# A minibinder against carbon monoxide dehydrogenase

The starting design was a 92-residue helical minibinder that rested its second and third helices against carbon monoxide dehydrogenase from unclassified Thermoplasmatales (the target sequence may be a single domain). All structures and outcomes here were predicted computationally, and none was measured.

Target: MQFNGEFEVAAPIKEVYSFLSDIDKIIAIIPDLLSVEKIDANSSRLSVKAGLSFIKGKFNLLFEIKDRKEDDSVAVSARGSGSGSSLDLKASYALRPVDAGKTAVSWNVEMTMGGMVASMGSRVLNGAAEKYIKTLTASFQRSFEDGTKQ

Starting design: SNGLKFTERELERRLDRALARAPLDPEDRQDHEDAAVTAVNIYRQGRRARTRRQRRRAKSNARWILPQVAGLPDPGVRDLIIEALQQVAALQ

Predicted structure:
Amino acid sequence: MQFNGEFEVAAPIKEVYSFLSDIDKIIAIIPDLLSVEKIDANSSRLSVKAGLSFIKGKFNLLFEIKDRKEDDSVAVSARGSGSGSSLDLKASYALRPVDAGKTAVSWNVEMTMGGMVASMGSRVLNGAAEKYIKTLTASFQRSFEDGTKQ
Amino acid sequence: SNGLKFTERELERRLDRALARAPLDPEDRQDHEDAAVTAVNIYRQGRRARTRRQRRRAKSNARWILPQVAGLPDPGVRDLIIEALQQVAALQ
Repeated sequence: MQFNGEFEVAAPIKEVYSFLSDIDKIIAIIPDLLSVEKIDANSSRLSVKAGLSFIKGKFNLLFEIKDRKEDDSVAVSARGSGSGSSLDLKASYALRPVDAGKTAVSWNVEMTMGGMVASMGSRVLNGAAEKYIKTLTASFQRSFEDGTKQ
Repeated sequence: SNGLKFTERELERRLDRALARAPLDPEDRQDHEDAAVTAVNIYRQGRRARTRRQRRRAKSNARWILPQVAGLPDPGVRDLIIEALQQVAALQ
């Protein structure tokens, strides 16, 4: 499955890059995060509640920042398993200044799910993934509102 | 015929009718619709299974989904999904 889009953030590009390149800050906006075991500046082991429609359960993921280009882009991956299912996710975020206080973020997500969750079918899985991405994008944008800085 | 009491089309129609009657908020409606689509997919797997391996896979999928749908708030949709998946889980 592949998804892409663009949104704007009310922050200068250096601030947006600083957020995306800090593994602790990125992880903090993940919905339904149960636990974090930090490995280093580039990787953490996560446990998350499944965010796939009506599905209950959890995934244990290795989350990695795979590449950083200062004030330009960040690439991440998450891979792991849970509840008889597997996930392999790669995402990239490209930054572009709109003006001094606003940044455009172009994103691309490539996702593969396998095992028992695949029985839901591609229509259900695509819809659930899109909803999850929309929630994550909204949380990211809120991180830069005046009352939620840092 | 083989322990499955619905055709694929009959199950779809019953679920569509139950969904249309259910007084659900948009978020709950989406969950019930997704669960219904999932149940029809698994029921189809059960009906079309020709080998022992295919039957085992359909049964495993049904058993995995059953606890996930038990908490759905609309009994009309929920109970029909459970009935359908229990039939698949019971295939010989």

The binder surrounded F54, in a target loop, with D31, D34, A35 and T38 from helix 2 and I65, Q68 and V69 from helix 3. Binder W64 lay against target I55, M116 and V117 and hydrogen-bonded to the S83 backbone. Binder V37, N41, I42 and N61 met a largely helical stretch of the target, from S119 to V124.

## I42L

Binder I42, in helix 2, packed against target S119. The leucine variant scored level with the starting design, which remained the current lead. L42 only grazed S119, suggesting that this contact contributed little.

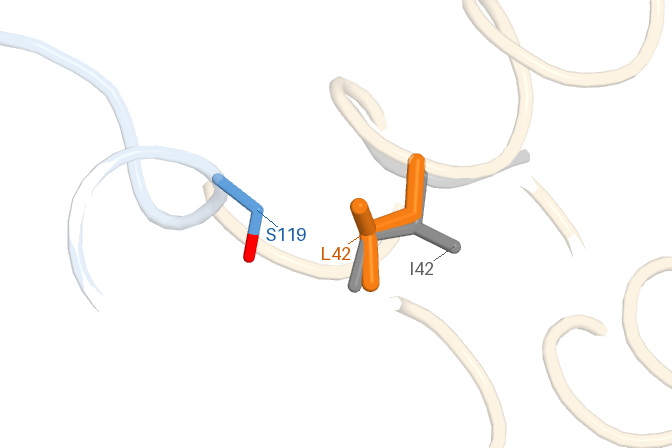
I42L beside target S119, with the old side chain in gray, the new one in orange and target residues in blue. Dashes in these pictures mark polar contacts in a single prediction; the text goes by what most predictions agree on, which may be fewer bonds.

## T38N

Binder T38 sat in helix 2 against target F54 and M120. Asparagine here scored far below the current lead. The variant had no reliable docked position, possibly because a polar amide suited these two hydrophobic neighbors poorly.

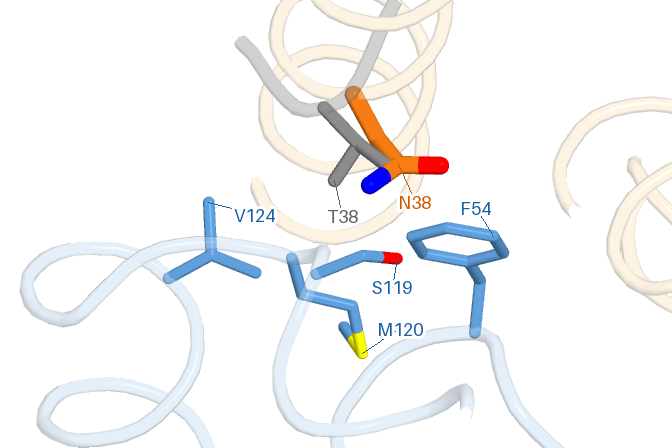
T38N with target F54, S119, M120 and V124.

## D31S+I42E

Both replacements fell in helix 2, where binder D31 touched target F54 and I42 touched S119. The pair scored below the current lead. S31 barely reached S53 and F54, E42 skimmed S119, and binder I65 lost its contact with F54. Looser packing around the ring may explain the drop, though neither replacement was tested alone.

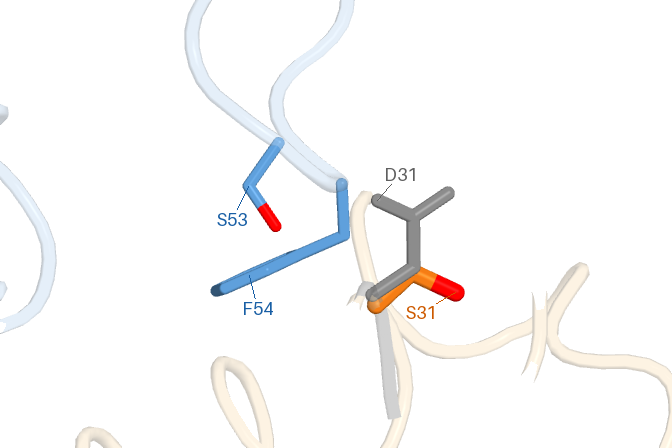
D31S with target S53 and F54.

## D31H

This variant changed only binder D31, the acidic neighbor of target F54. It scored above the starting design and became the current lead. H31 packed on both S53 and F54. A mostly neutral ring probably made a better partner for phenylalanine than a carboxylate, while covering more of the loop than serine had.

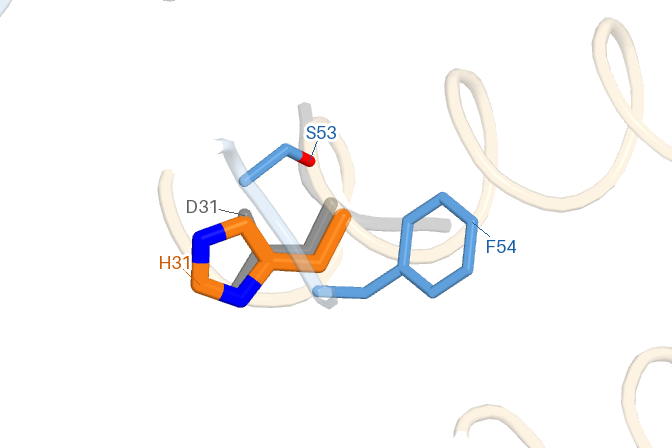
D31H with target S53 and F54.

## Q68V

In helix 3, binder Q68 packed on target F54 and I55 and hydrogen-bonded to the K56 backbone. With valine, the design scored far below the current lead. V68 kept both packing contacts but lacked the hydrogen bond. A short, branched, nonpolar side chain may have fitted poorly beside the loop's polar backbone.

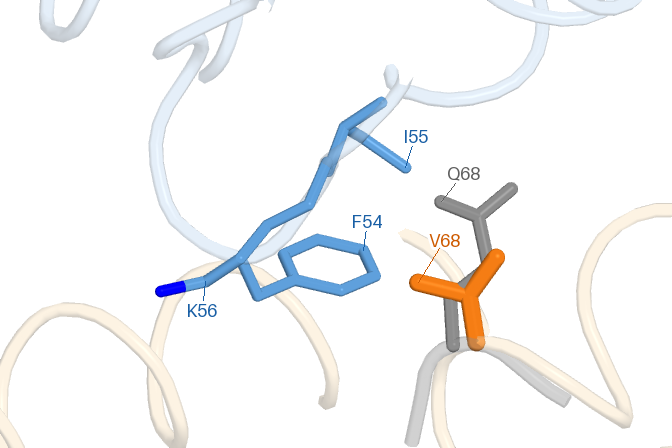
Q68V with target F54, I55 and K56.

## T38A

Alanine replaced binder T38, which bridged target F54 and M120. The variant scored below the current lead, by less than asparagine had in its own comparison. A38 touched M120 but no longer reached F54. Threonine apparently supplied enough bulk to meet both without bringing in an amide.

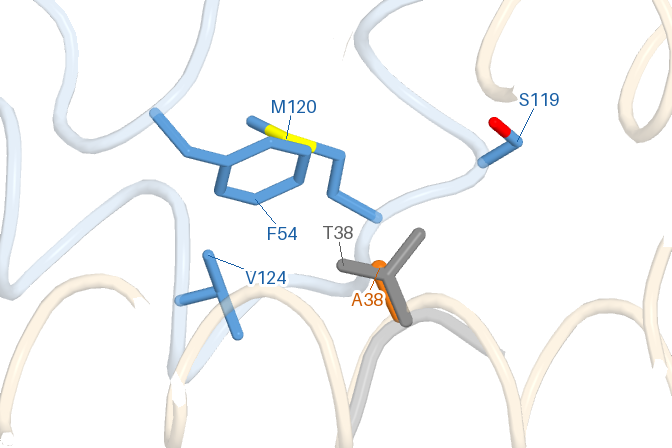
T38A with target F54, S119, M120 and V124.

## D34E

Binder D34, in helix 2, hydrogen-bonded to target S53 and packed on S53, F54 and V124. Lengthening it to glutamate gave a score far below the current lead's. E34 retained all those contacts, but binder H31 came off F54. The extra methylene may have disturbed the neighboring packing, though the contacts hardly explained so large a fall.

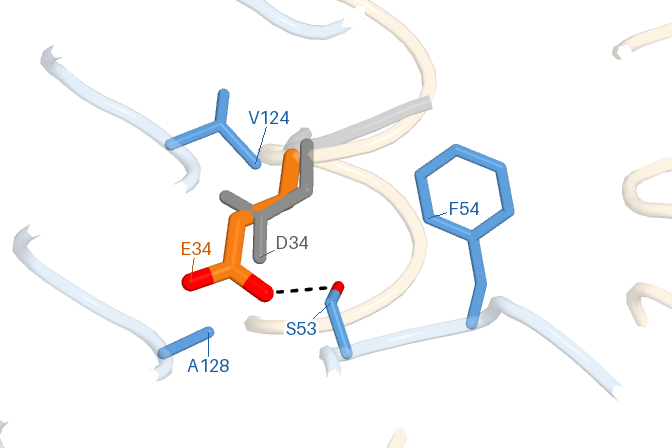
D34E with target S53, F54, V124 and A128.

## A35S+G71A

Binder A35 lay against target F54, while G71, in a binder loop, had no lasting target contact. Together the replacements scored far below the current lead. S35 still touched F54 and A71 stayed off the target, but binder V69 lost F54. Either a hydroxyl beside the ring or a less flexible loop could have been responsible.

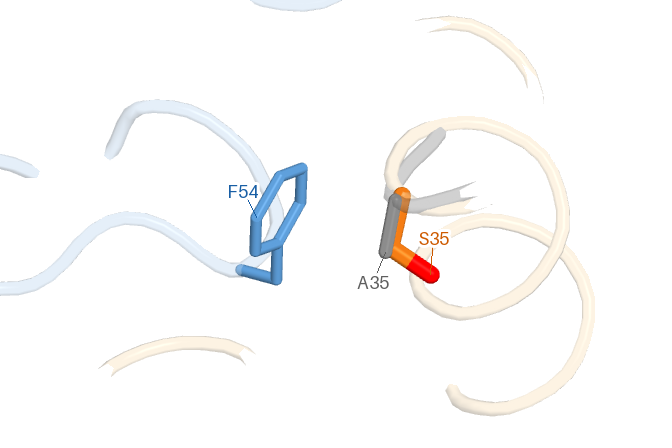
A35S with target F54.

## S60V+L72Y

Binder S60, in helix 3, brushed target M116, and the loop residue L72 brushed F54. This variant scored below the current lead. V60 now packed on M116 and Y72 on F54, so the fuller contacts did not account for the result, and the two effects could not be separated.

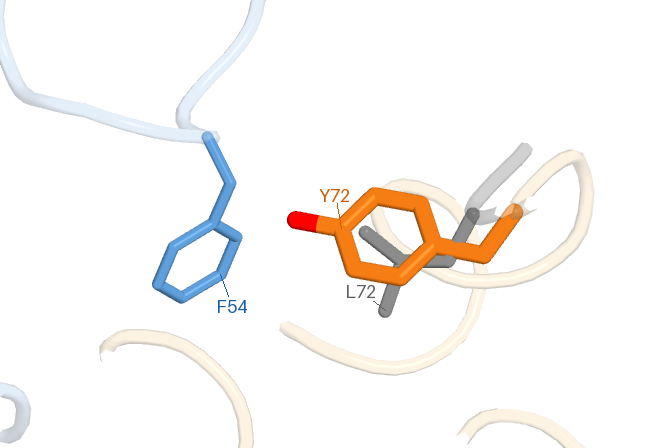
L72Y with target F54.

## D34F

Phenylalanine took the place of binder D34, which bonded to target S53 and touched F54 and V124. The score fell far below that of the current lead. F34 kept the packing and also reached G127 and A128, but lost the hydrogen bond. Binder Q30 gained a bond to target K131, and H31 gained one to S53 while leaving F54. As with glutamate, a larger residue seemed to unsettle H31, and the added contacts did not compensate.

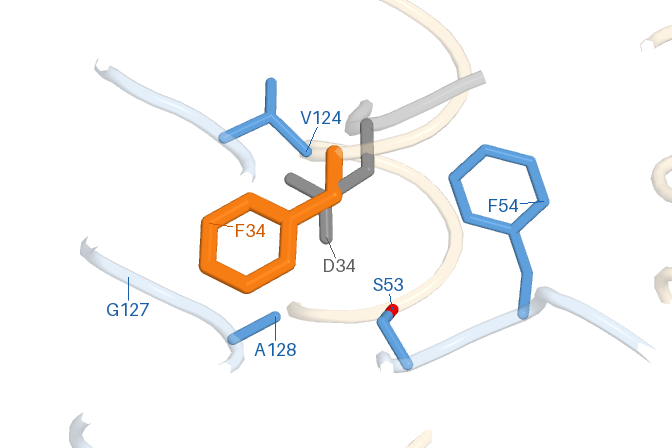
D34F with target S53, F54, V124, G127 and A128.

## A35D+V37T

These helix 2 replacements affected binder A35, against target F54, and V37, against V124. The combination scored far below the current lead. No dependable binding arrangement emerged. Both added polarity at hydrophobic contacts, and a charge beside F54 was a plausible but unisolated cause.

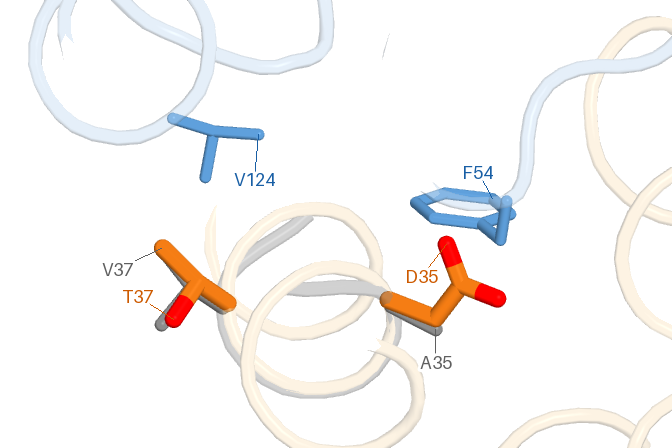
A35D+V37T, overlaid on the earlier design's pose, with target F54 and V124.

## E27P+A35S

Binder E27, in helix 2, made glancing contact with target K131, and A35 packed on F54. Far below the current lead was where this pair scored. Its placement on the target was uncertain. Proline may have disrupted the helix, although every variant altering A35 had also fared badly, always alongside another replacement.

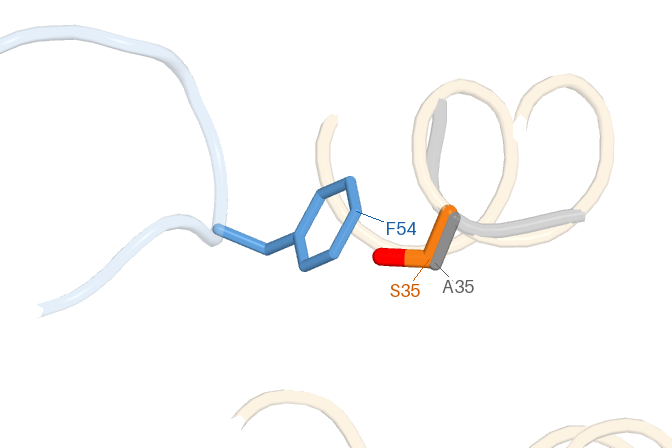
A35S, overlaid on the earlier design's pose, with target F54.

## Q68H

Histidine replaced binder Q68, the contact for target F54, I55 and the K56 backbone. The variant scored about even with the current lead and was not carried forward. H68 packed on F54 and I55 without bonding to K56, and binder N41 lost its hydrogen bond to the M120 backbone. The missing K56 bond alone was therefore unlikely to explain valine's result; side-chain reach or polarity probably mattered more.

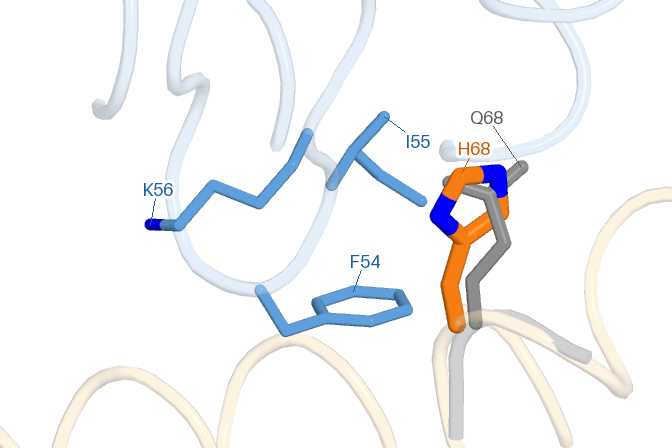
Q68H with target F54, I55 and K56.

## S60R+P67V

In helix 3, binder S60 lightly touched target M116, and P67 had no persistent target contact. This pair scored above the current lead and took its place, retaining H31. R60 packed on M116, V67 stayed off the target, and binder N41 lost its bond to M120. Arginine's long chain may have suited methionine, or removing proline may have steadied the helix. Neither was isolated, and V60 had also reached M116 in a variant that scored lower.

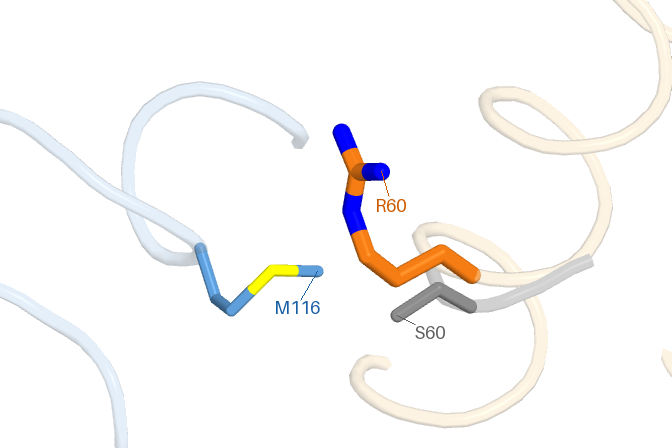
S60R with target M116.

## E12R+P23R

Neither binder E12, in helix 1, nor P23, in a loop, was regularly in touch with the target. The variant scored on a par with the current lead, which was kept. Both arginines also stayed off the interface, probably explaining why the added positive charge mattered little.

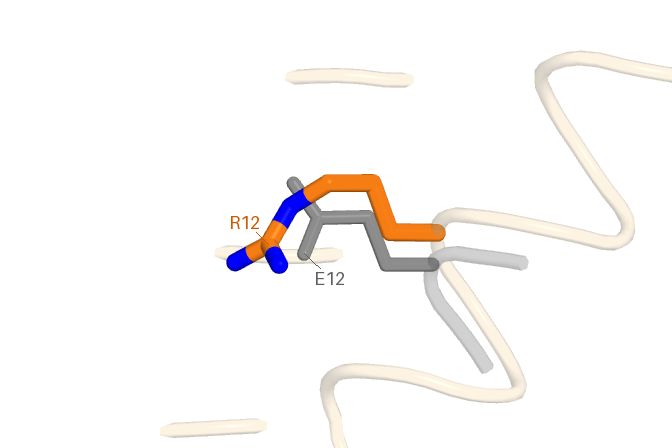
E12R, with no target residue near enough to draw.

## D34L+I42A

Binder D34 bonded to target S53 and packed on F54 and V124, while I42 by now only grazed S119. The replacements scored far below the current lead. The complex could not be modelled with confidence. Given the other results at position 34, losing aspartate was the likelier cause, although I42A may have contributed.

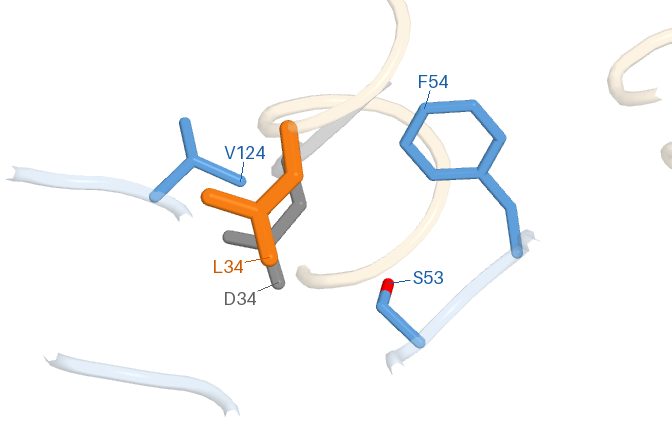
D34L with target S53, F54 and V124.

## The final design and the target's preferences

The best design carried D31H+S60R+P67V. It scored far above the starting design and had a confidently predicted interface.

Final design: SNGLKFTERELERRLDRALARAPLDPEDRQHHEDAAVTAVNIYRQGRRARTRRQRRRAKRNARWILVQVAGLPDPGVRDLIIEALQQVAALQ

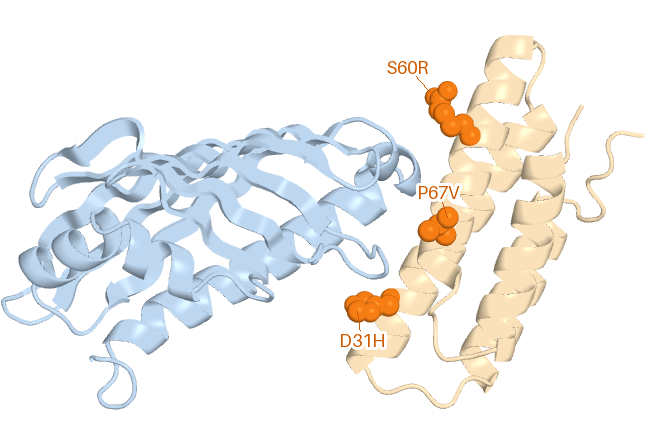
The final complex, with the target in pale blue, the binder in pale orange and the changed side chains as orange spheres.

The predictions favored a close fit around target F54: histidine at binder position 31, a short aspartate at 34 bonding to target S53, threonine at 38, and glutamine or histidine at 68. Small nonpolar A35 and V37 also appeared worth keeping, on evidence from paired replacements only. Binder N61, W64, I65 and V69 completed the interface but were never varied. R60, against target M116, and V67 were favored as a pair, while position 42 tolerated leucine and the distant positions 12 and 23 accepted arginine.

The predictions argued against larger residues at 34, asparagine or alanine at 38, valine at 68 and, less certainly, polar residues at 35. Extra contacts alone did not improve predicted binding, and designs that lost a contact with F54 consistently scored lower.